Q: The target is a flavodoxin-like domain-containing protein.

Target sequence: MMCMKVLGIVAGPRKNGNTARLVKEVVKGAEEAGNETTLFYLSELDLNPLEANEDGYVYPDDGFTKLMPHLESMDAMVLGTPIYYDHVSSRAKLFIDRLYYYSKSHGAEYRKRIKDDIKFISVFTCGWDNPNVYGEVVEWLNDRMSHYWNMEVHGSLKAHGTGNNPVNENEDLLDKARVLGKSL

Starting minibinder: GLSPKQYKKLAQRIAREYVKLSDEGKLTEEEKRRVREIYDKLAAGGQSPEEKKELFRELLRIVLEEDDSALN

Structure prediction before any mutation:
């Protein structure tokens, strides 16, 4: 069986929060299927925004540096974010901005460091107990990762009403997460 | 029969459709439990080719409502 390297990234603020729980379940499914898995919590990384000067962008040597070997070797990414103020979290957006480091606009060698056949799973959590909202946020993230990084969207998960229906108590959602992870 | 790569792609397709149907409320609790059980068995490995074919036949029936022609 072909072993994949699966990188899980949690852009929620809490290591034990709903976003983390759902990403961990996807990653657990992938691990149980025989894949190599790694999990990062962006809240634990010293991750700074891009800066710029007259010579171009300045990429801080910070927590992003710890991600780089995994970004360059991964076969799949599981990216989880809470929906704050109708979009991905600021931490998720910061992470996405930092991927610009690999843009071919900096030279073809930068883009070549990221594989072209990466599978992508997006994970969302929101407090609003309405399953019919934020579809456009899901579509945005999937489209941008596919467009810029040629990632193949394998699936998406969205938890809603998490205040009254925490992910940890949502058996159906956790089953879906496990199945998506196992099918990578 | 299908190659290992073909089975992998089929499993990926079925998983995506499973999530969609579950979101839409179109699967019974029994069907959800059975899909999970089959993926657990496939992950553990050790099936004969015939056993694997039967597991996928069951997945196809539950999730895609297809006969087993996709397995031939």
């Amino acid at each position: 069986m072909m072993c994949m390297k699966v990188l899980g990234i949690v852009a929620g603020p809490r290591k034990n929060g709903n976003t983390a729980r759902l990403v961990k379940e996807v990653v657990k499914g992938a691990e149980e299927a025989g894949n190599e898995t790694t999990l990062f919590y962006l809240s634990e990384l010293d991750l700074n925004p891009l800066e710029a000067n007259e010579d171009g962008y300045v990429y801080p040597d910070d927590g992003f540096t710890k991600l780089m070997p995994h970004l360059e070797s991964m076969d799949a990414m599981v990216l989880g974010t809470p929906i704050y103020y109708d979009h991905v979290s600021s931490r998720a957006k910061l992470f996405i901005d930092r991927l610009y480091y690999y843009s071919k606009s900096h030279g073809a060698e930068y883009r070549k460091r990221i594989k072209d056949d990466i599978k992508f799973i997006s994970v969302f959590t929101c407090g609003w107990d309405n399953p019919n909202v934020y579809g456009e946020v899901v579509e945005w993230l999937n489209d941008r990762m596919s467009h810029y990084w040629n990632m193949e969207v394998h699936g998406s998960l969205k938890a809603h009403g998490t205040g009254n229906n925490p992910v940890n108590e949502n058996e159906d959602l956790l089953d879906k997460a496990r199945v998506l992870g196992k099918s990578l | 029969g299908l190659s290992p790569k073909q089975y992998k792609k089929l499993a990926q397709r079925i998983a995506r459709e499973y999530v969609k149907l579950s979101d839409e409320g179109k699967l019974t609790e029994e069907e959800k439990r059975r899909v999970r059980e089959i993926y657990d068995k496939l992950a553990a490995g050790g099936q004969s080719p015939e056993e694997k074919k039967e597991l996928f036949r069951e997945l196809l029936r539950i999730v895609l409502e297809e006969d087993d022609s996709a397995l031939n």

A: Every structure and binding outcome here comes from computation, not from experimental measurement.

Q: What does the first step, A43L in the binder's second helix, do?

A: It is predicted to weaken binding, so the starting design remains the current lead. Leucine adds hydrophobic bulk, but neither version can be placed reliably on the target, leaving no contacts to explain the difference.

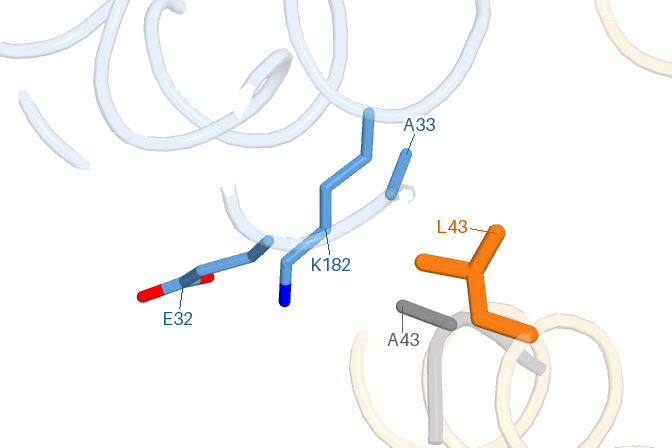
A43L near target E32, A33 and K182, with the old side chain gray, the new one orange and target residues blue. Dashes in these pictures mark polar contacts in a single prediction; the text follows the consensus of the predictions, so the two can differ.

Q: What about K52L/F56Y/S69D?

A: Predicted binding stays about the same, and the edits are dropped. The third helix loses a positive charge and gains a hydroxyl, while a loop gains an acid. The binder still has no dependable position on the target.

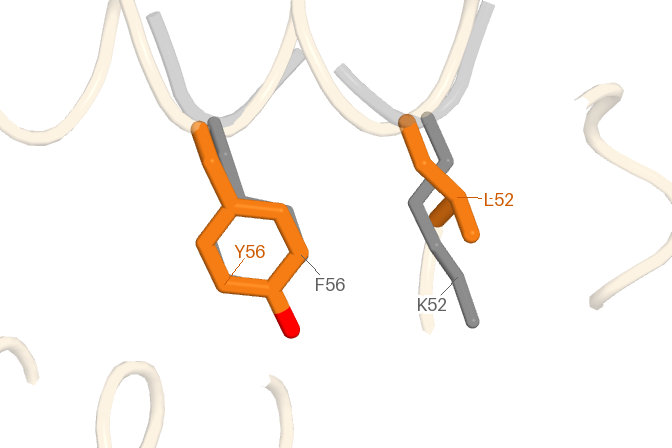
K52L and F56Y, with no target residue close enough to be drawn.

Q: How does R16S, in the first helix, fare?

A: This edit is predicted to strengthen binding, and the variant becomes the current lead. The binder now has a defined placement, with its S16 hydrogen bonding to the backbone of target H154, a loop residue. A short hydroxyl side chain plausibly allows a close approach that the long, charged arginine hinders.

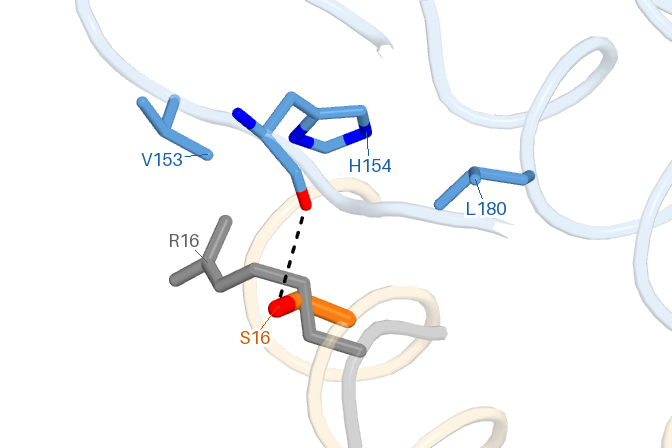
R16S beside target V153, H154 and L180.

Q: What happens with Q12N/A15R/R36A?

A: Binding is predicted to weaken sharply, so none is kept. In the current lead, binder Q12 rests against target H154, binder A15 meets target V179 and L180, and binder R36 forms a salt bridge with target D175. The variant has no reliable placement. Pushing arginine into the hydrophobic patch at target V179 is a possible cause, but this step cannot separate the edits.

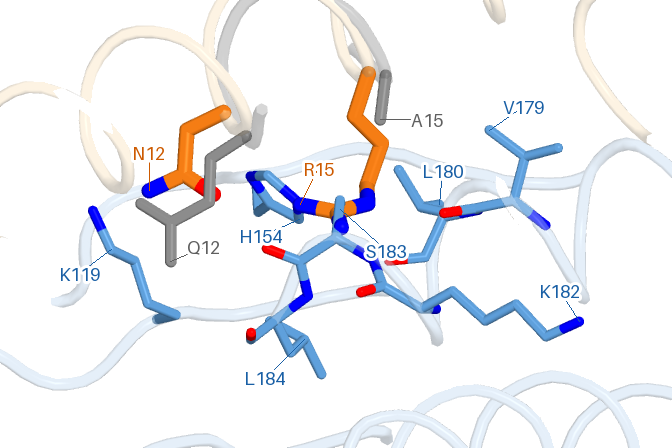
Q12N and A15R laid onto the earlier pose, near target K119, H154, V179 and L180.

Q: And S16R/S22D/Y39F?

A: Together they are predicted to weaken binding, and the current lead stands. The placement becomes uncertain again. The edits remove the serine that bonds to target H154, put an acid where binder S22 touches target K176, and strip the hydroxyl from a ring lying against target V179, K182 and S183. Undoing the helpful S16 probably contributes, though the others may too.

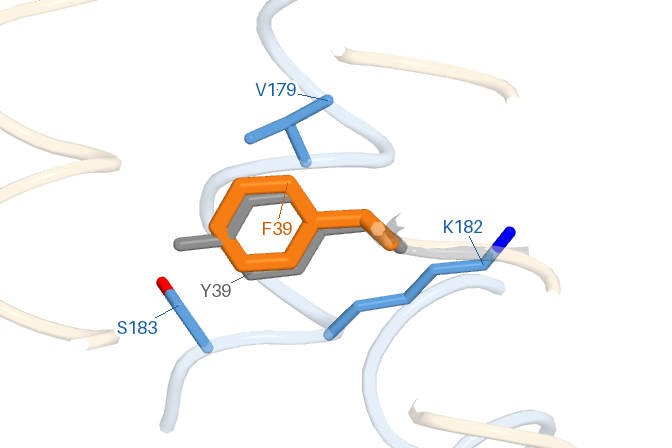
Y39F with target V179, K182 and S183.

Q: What does R36A do by itself?

A: Alone, it is predicted to strengthen binding and is carried forward. Binder R36, in the second helix, pairs with target D175 but also sits near the positive target R178. Alanine still touches D175, so relief from repulsion may outweigh losing the salt bridge and binder A15's contacts with target V179 and L180. This also points toward Q12N or A15R as the trouble in the earlier combination.

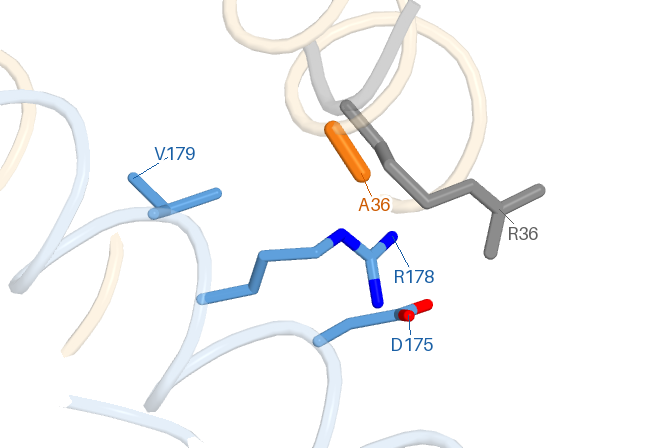
R36A next to target D175, R178 and V179.

Q: And Y39F by itself?

A: The prediction is weaker binding, so the current lead keeps its tyrosine. Either ring on the second helix lies against target V179 and S183. The variant even gains a hydrogen bond from binder Q12 to the backbone of target S183, and a contact between binder A15 and target V179. The contacts do not explain the decline.

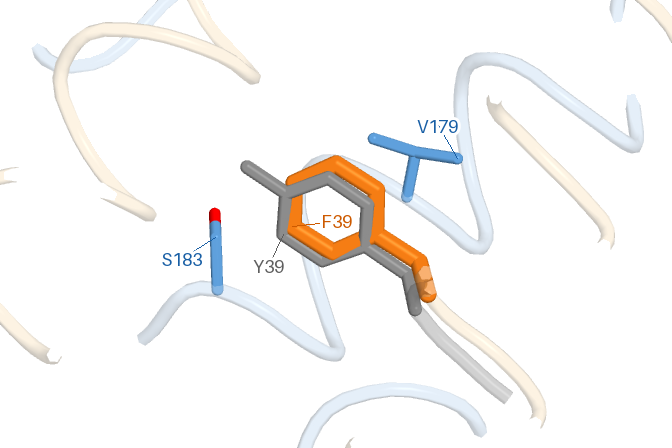
Y39F against target V179 and S183.

Q: What comes of Y18F/L21A/E65G?

A: The set is predicted to strengthen binding, and all three join the current lead. Binder F18, in the first helix, keeps the tyrosine's contacts with target K176 and V179, whose hydrocarbon portions suit a nonpolar ring. Binder positions 21 and 65 make no lasting target contact before or after. Elsewhere, binder Q12 reaches target K119 and binder A15 regains target V179, while binder S22 leaves target K176. The helix may settle differently, but no single edit can take the credit.

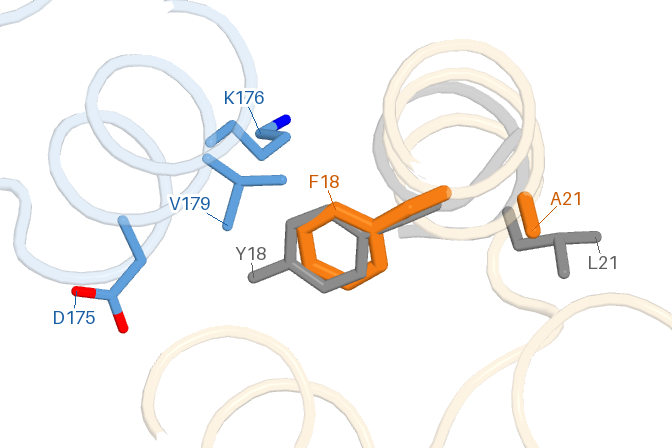
Y18F and L21A, with target D175, K176 and V179.

Q: How about L2R/Q12F/D40R?

A: A large weakening of binding is predicted, and the set is discarded. No convincing complex forms. Binder D40, in the second helix, makes salt bridges with target R178 and K182, so arginine there would likely turn attraction into repulsion. Q12F also brings a bulky ring to the polar target residues K119, H154 and S183. Binder L2, in a loop, has no stable contact to lose.

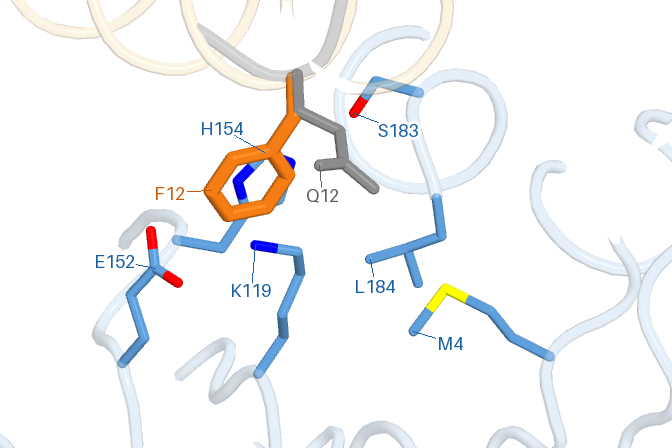
Q12F laid onto the earlier pose, among target K119, H154 and S183.

Q: What is the effect of K8F/A11H/D40E?

A: These edits are predicted to weaken binding greatly and are left behind. In the current lead, binder K8 touches target M2 and L184 and hydrogen bonds to the L184 backbone, while binder A11 only grazes target S183. Phenylalanine's side chain cannot make such a bond, histidine needs more room, and glutamate lengthens the acid facing target R178 and K182. Any of these could explain why the binder loses its defined position.

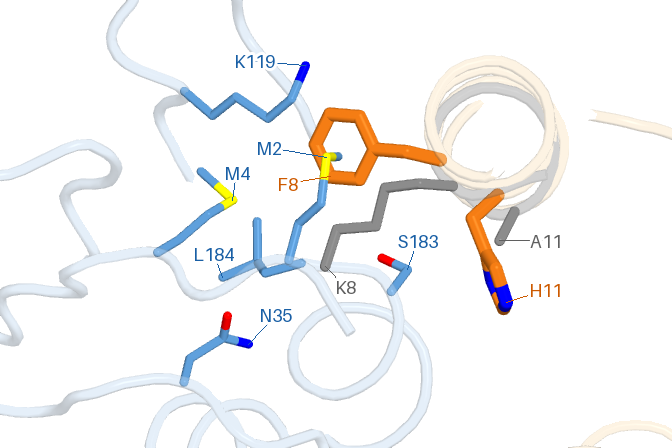
K8F and A11H superimposed on the earlier pose, near target M2, S183 and L184.

Q: And A15I/S16Y/A36W?

A: Predicted binding is far weaker, so the current lead is unchanged. Binder A15, S16 and A36 sit against target V179, H154 and D175, respectively. All three grow larger, and the variant cannot be placed with confidence. Crowding is a reasonable inference, though it cannot be pinned on one position.

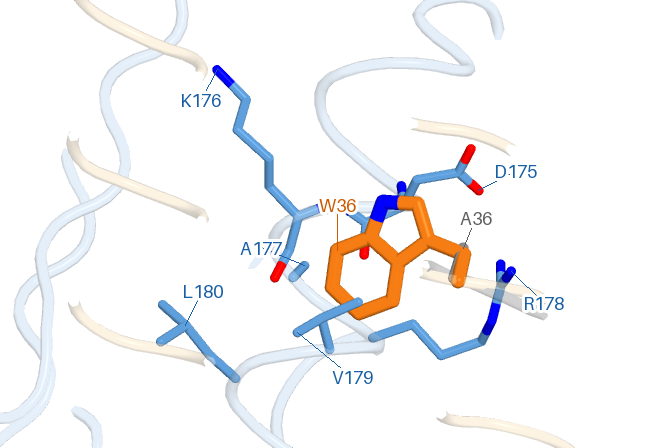
A36W laid onto the earlier pose, beside target D175, R178 and V179.

Q: What does Y39F do in the current lead as it now stands?

A: It leaves predicted binding essentially unchanged and is not adopted. Both rings contact target V179 and S183, and binder A15 adds a contact with target L180. Since the same edit is unfavorable in an earlier design, the hydroxyl's value seems to depend on the surrounding sequence.

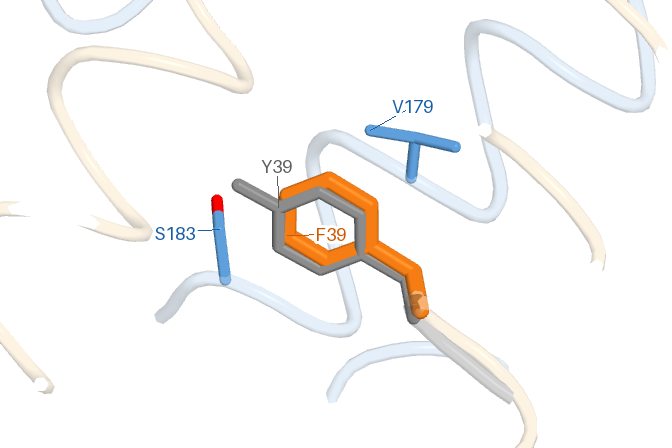
Y39F alongside target V179 and S183.

Q: How does Q12N fare alone?

A: It is predicted to weaken binding severely, so glutamine stays. Binder Q12 fits against target K119, H154 and S183. Asparagine still touches H154 and makes hydrogen bonds to K119 and the S183 backbone, so the contacts alone do not account for the loss. Its side chain is one carbon shorter, and reaching those partners may compromise the wider fit.

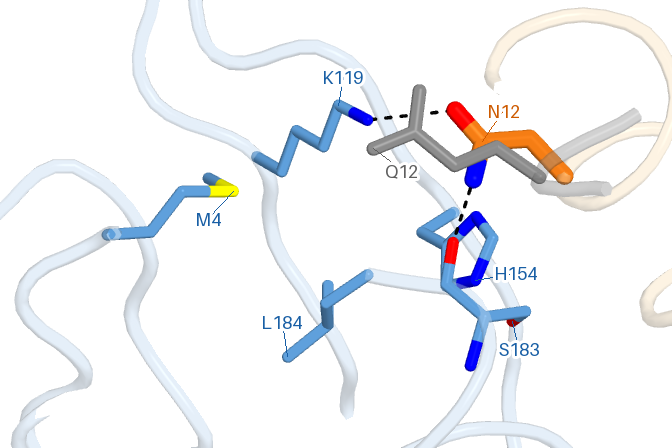
Q12N among target K119, H154 and S183.

Q: What about Q12Y/D23N/Y39F?

A: Much weaker binding is predicted, and none of the edits is retained. The variant has no settled placement. Tyrosine replaces the sensitive glutamine beside target H154, and D23N removes the charge behind a salt bridge from the first helix to target K176. Because Y39F alone is neutral in this design, the other two are the likelier causes.

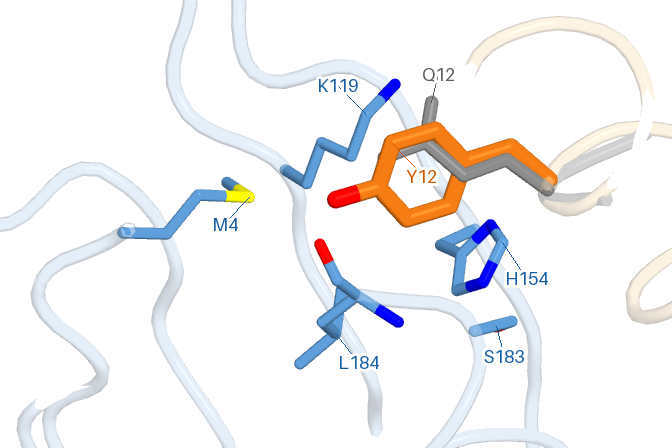
Q12Y superimposed on the earlier pose, with target K119, H154 and S183.

Q: What follows from S16K/V35M/A36Q?

A: This step is predicted to weaken binding substantially, and the current lead holds. Lysine replaces the serine bonded to target H154, methionine replaces a valine that just brushes target V179, and glutamine replaces the alanine against target D175. No trustworthy arrangement remains. That fits a preference for small residues at binder positions 16 and 36, without isolating either.

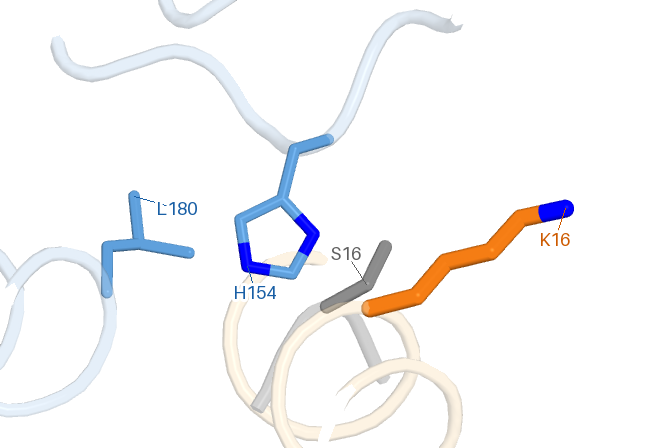
S16K laid onto the earlier pose, near target H154 and L180.

Q: And K5E, early in the first helix?

A: There is little change in predicted binding, so lysine is kept. Binder K5 touches target M2, whereas glutamate finds no consistent partner. That contact appears to contribute little.

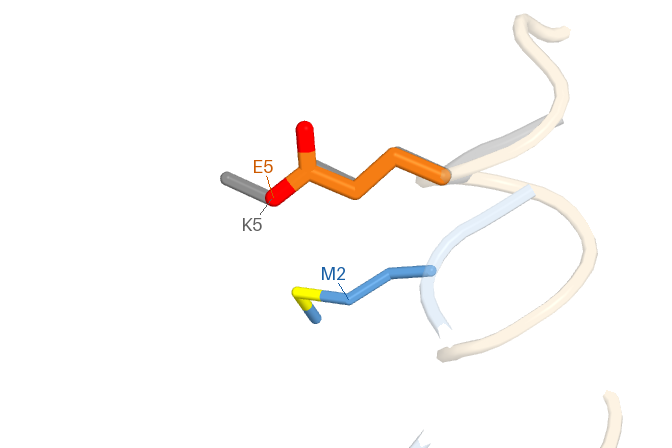
K5E with target M2.

Q: What does E29K/Y39F/R57A do?

A: The combination is predicted to strengthen binding and becomes the current lead. Binder E29, in the second helix, lies near the similarly negative target D172, and lysine removes that pairing without making a steady contact of its own. Binder F39 keeps target V179 but loses S183, while position 57 in the third helix has no regular target partner either way. Reduced repulsion is a plausible explanation, although E29K is not isolated here.

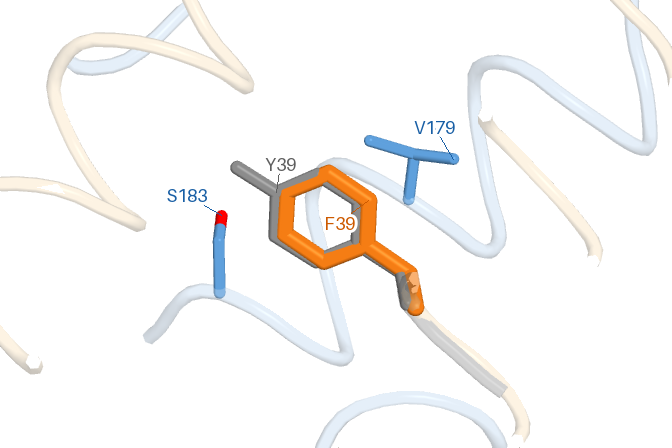
Y39F near target V179 and S183.

Q: How does A15V/D40N/A43K turn out?

A: Binding is predicted to weaken markedly, so the edits are set aside. The binder again lacks a reliable placement. Valine adds bulk against target V179, asparagine removes the charge that pairs with target R178 and K182, and lysine replaces an alanine nestled against target A33 and K182. Crowding, lost attraction and new repulsion could all contribute.

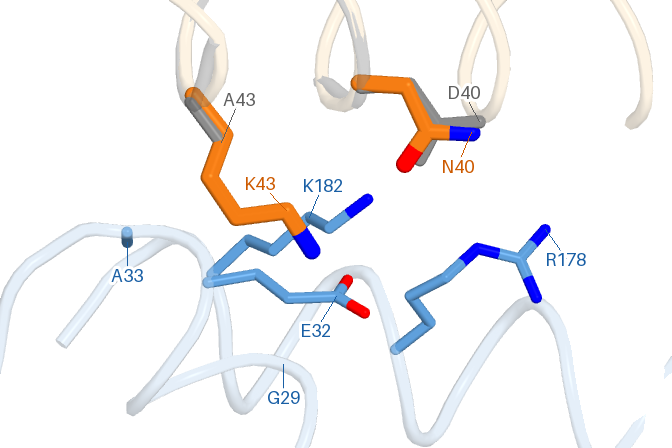
A43K and D40N laid onto the earlier pose, near target E32, A33, R178 and K182.

Q: Which design is best overall?

A: The one carrying R16S/Y18F/L21A/E29K/R36A/Y39F/R57A/E65G. It is predicted to bind far more strongly than the start, with a confidently modelled interface.

Its sequence is: GLSPKQYKKLAQRIASEFVKASDEGKLTKEEKRRVAEIFDKLAAGGQSPEEKKELFAELLRIVLGEDDSALN

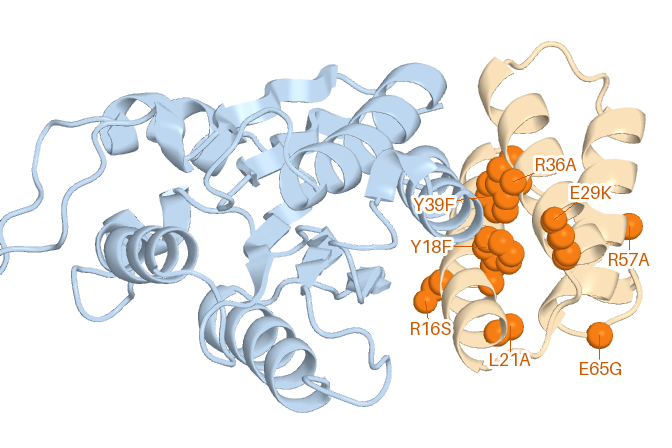
The whole final complex, with the target pale blue, the binder pale orange and side chains that differ from the start as orange spheres.

Q: What does this target want from a binder?

A: The predictions favor two helices covering the hydrophobic patch at target V179 and L180, using binder A15, F18, V19 and an aromatic ring at position 39. Complementary charges surround that patch: binder D23 pairs with target K176, binder K32 with target D172, and binder D40 with target R178 and K182. Along the first helix, the favored design has lysine at 8 to bond with the target L184 backbone, glutamine at 12 against target K119 and H154, and serine at 16 to bond with the H154 backbone. Small alanines suit binder position 36, against target D175, and position 43, against target A33 and K182.

Single edits give the clearest support for binder Q12, S16 and A36, while most other preferences rest on contacts or grouped edits. The predictions favor avoiding bulk at binder positions 15, 16, 36 and 43, a shorter side chain at 12, loss of the acids at 23 and 40, and like charges facing target D172 or R178.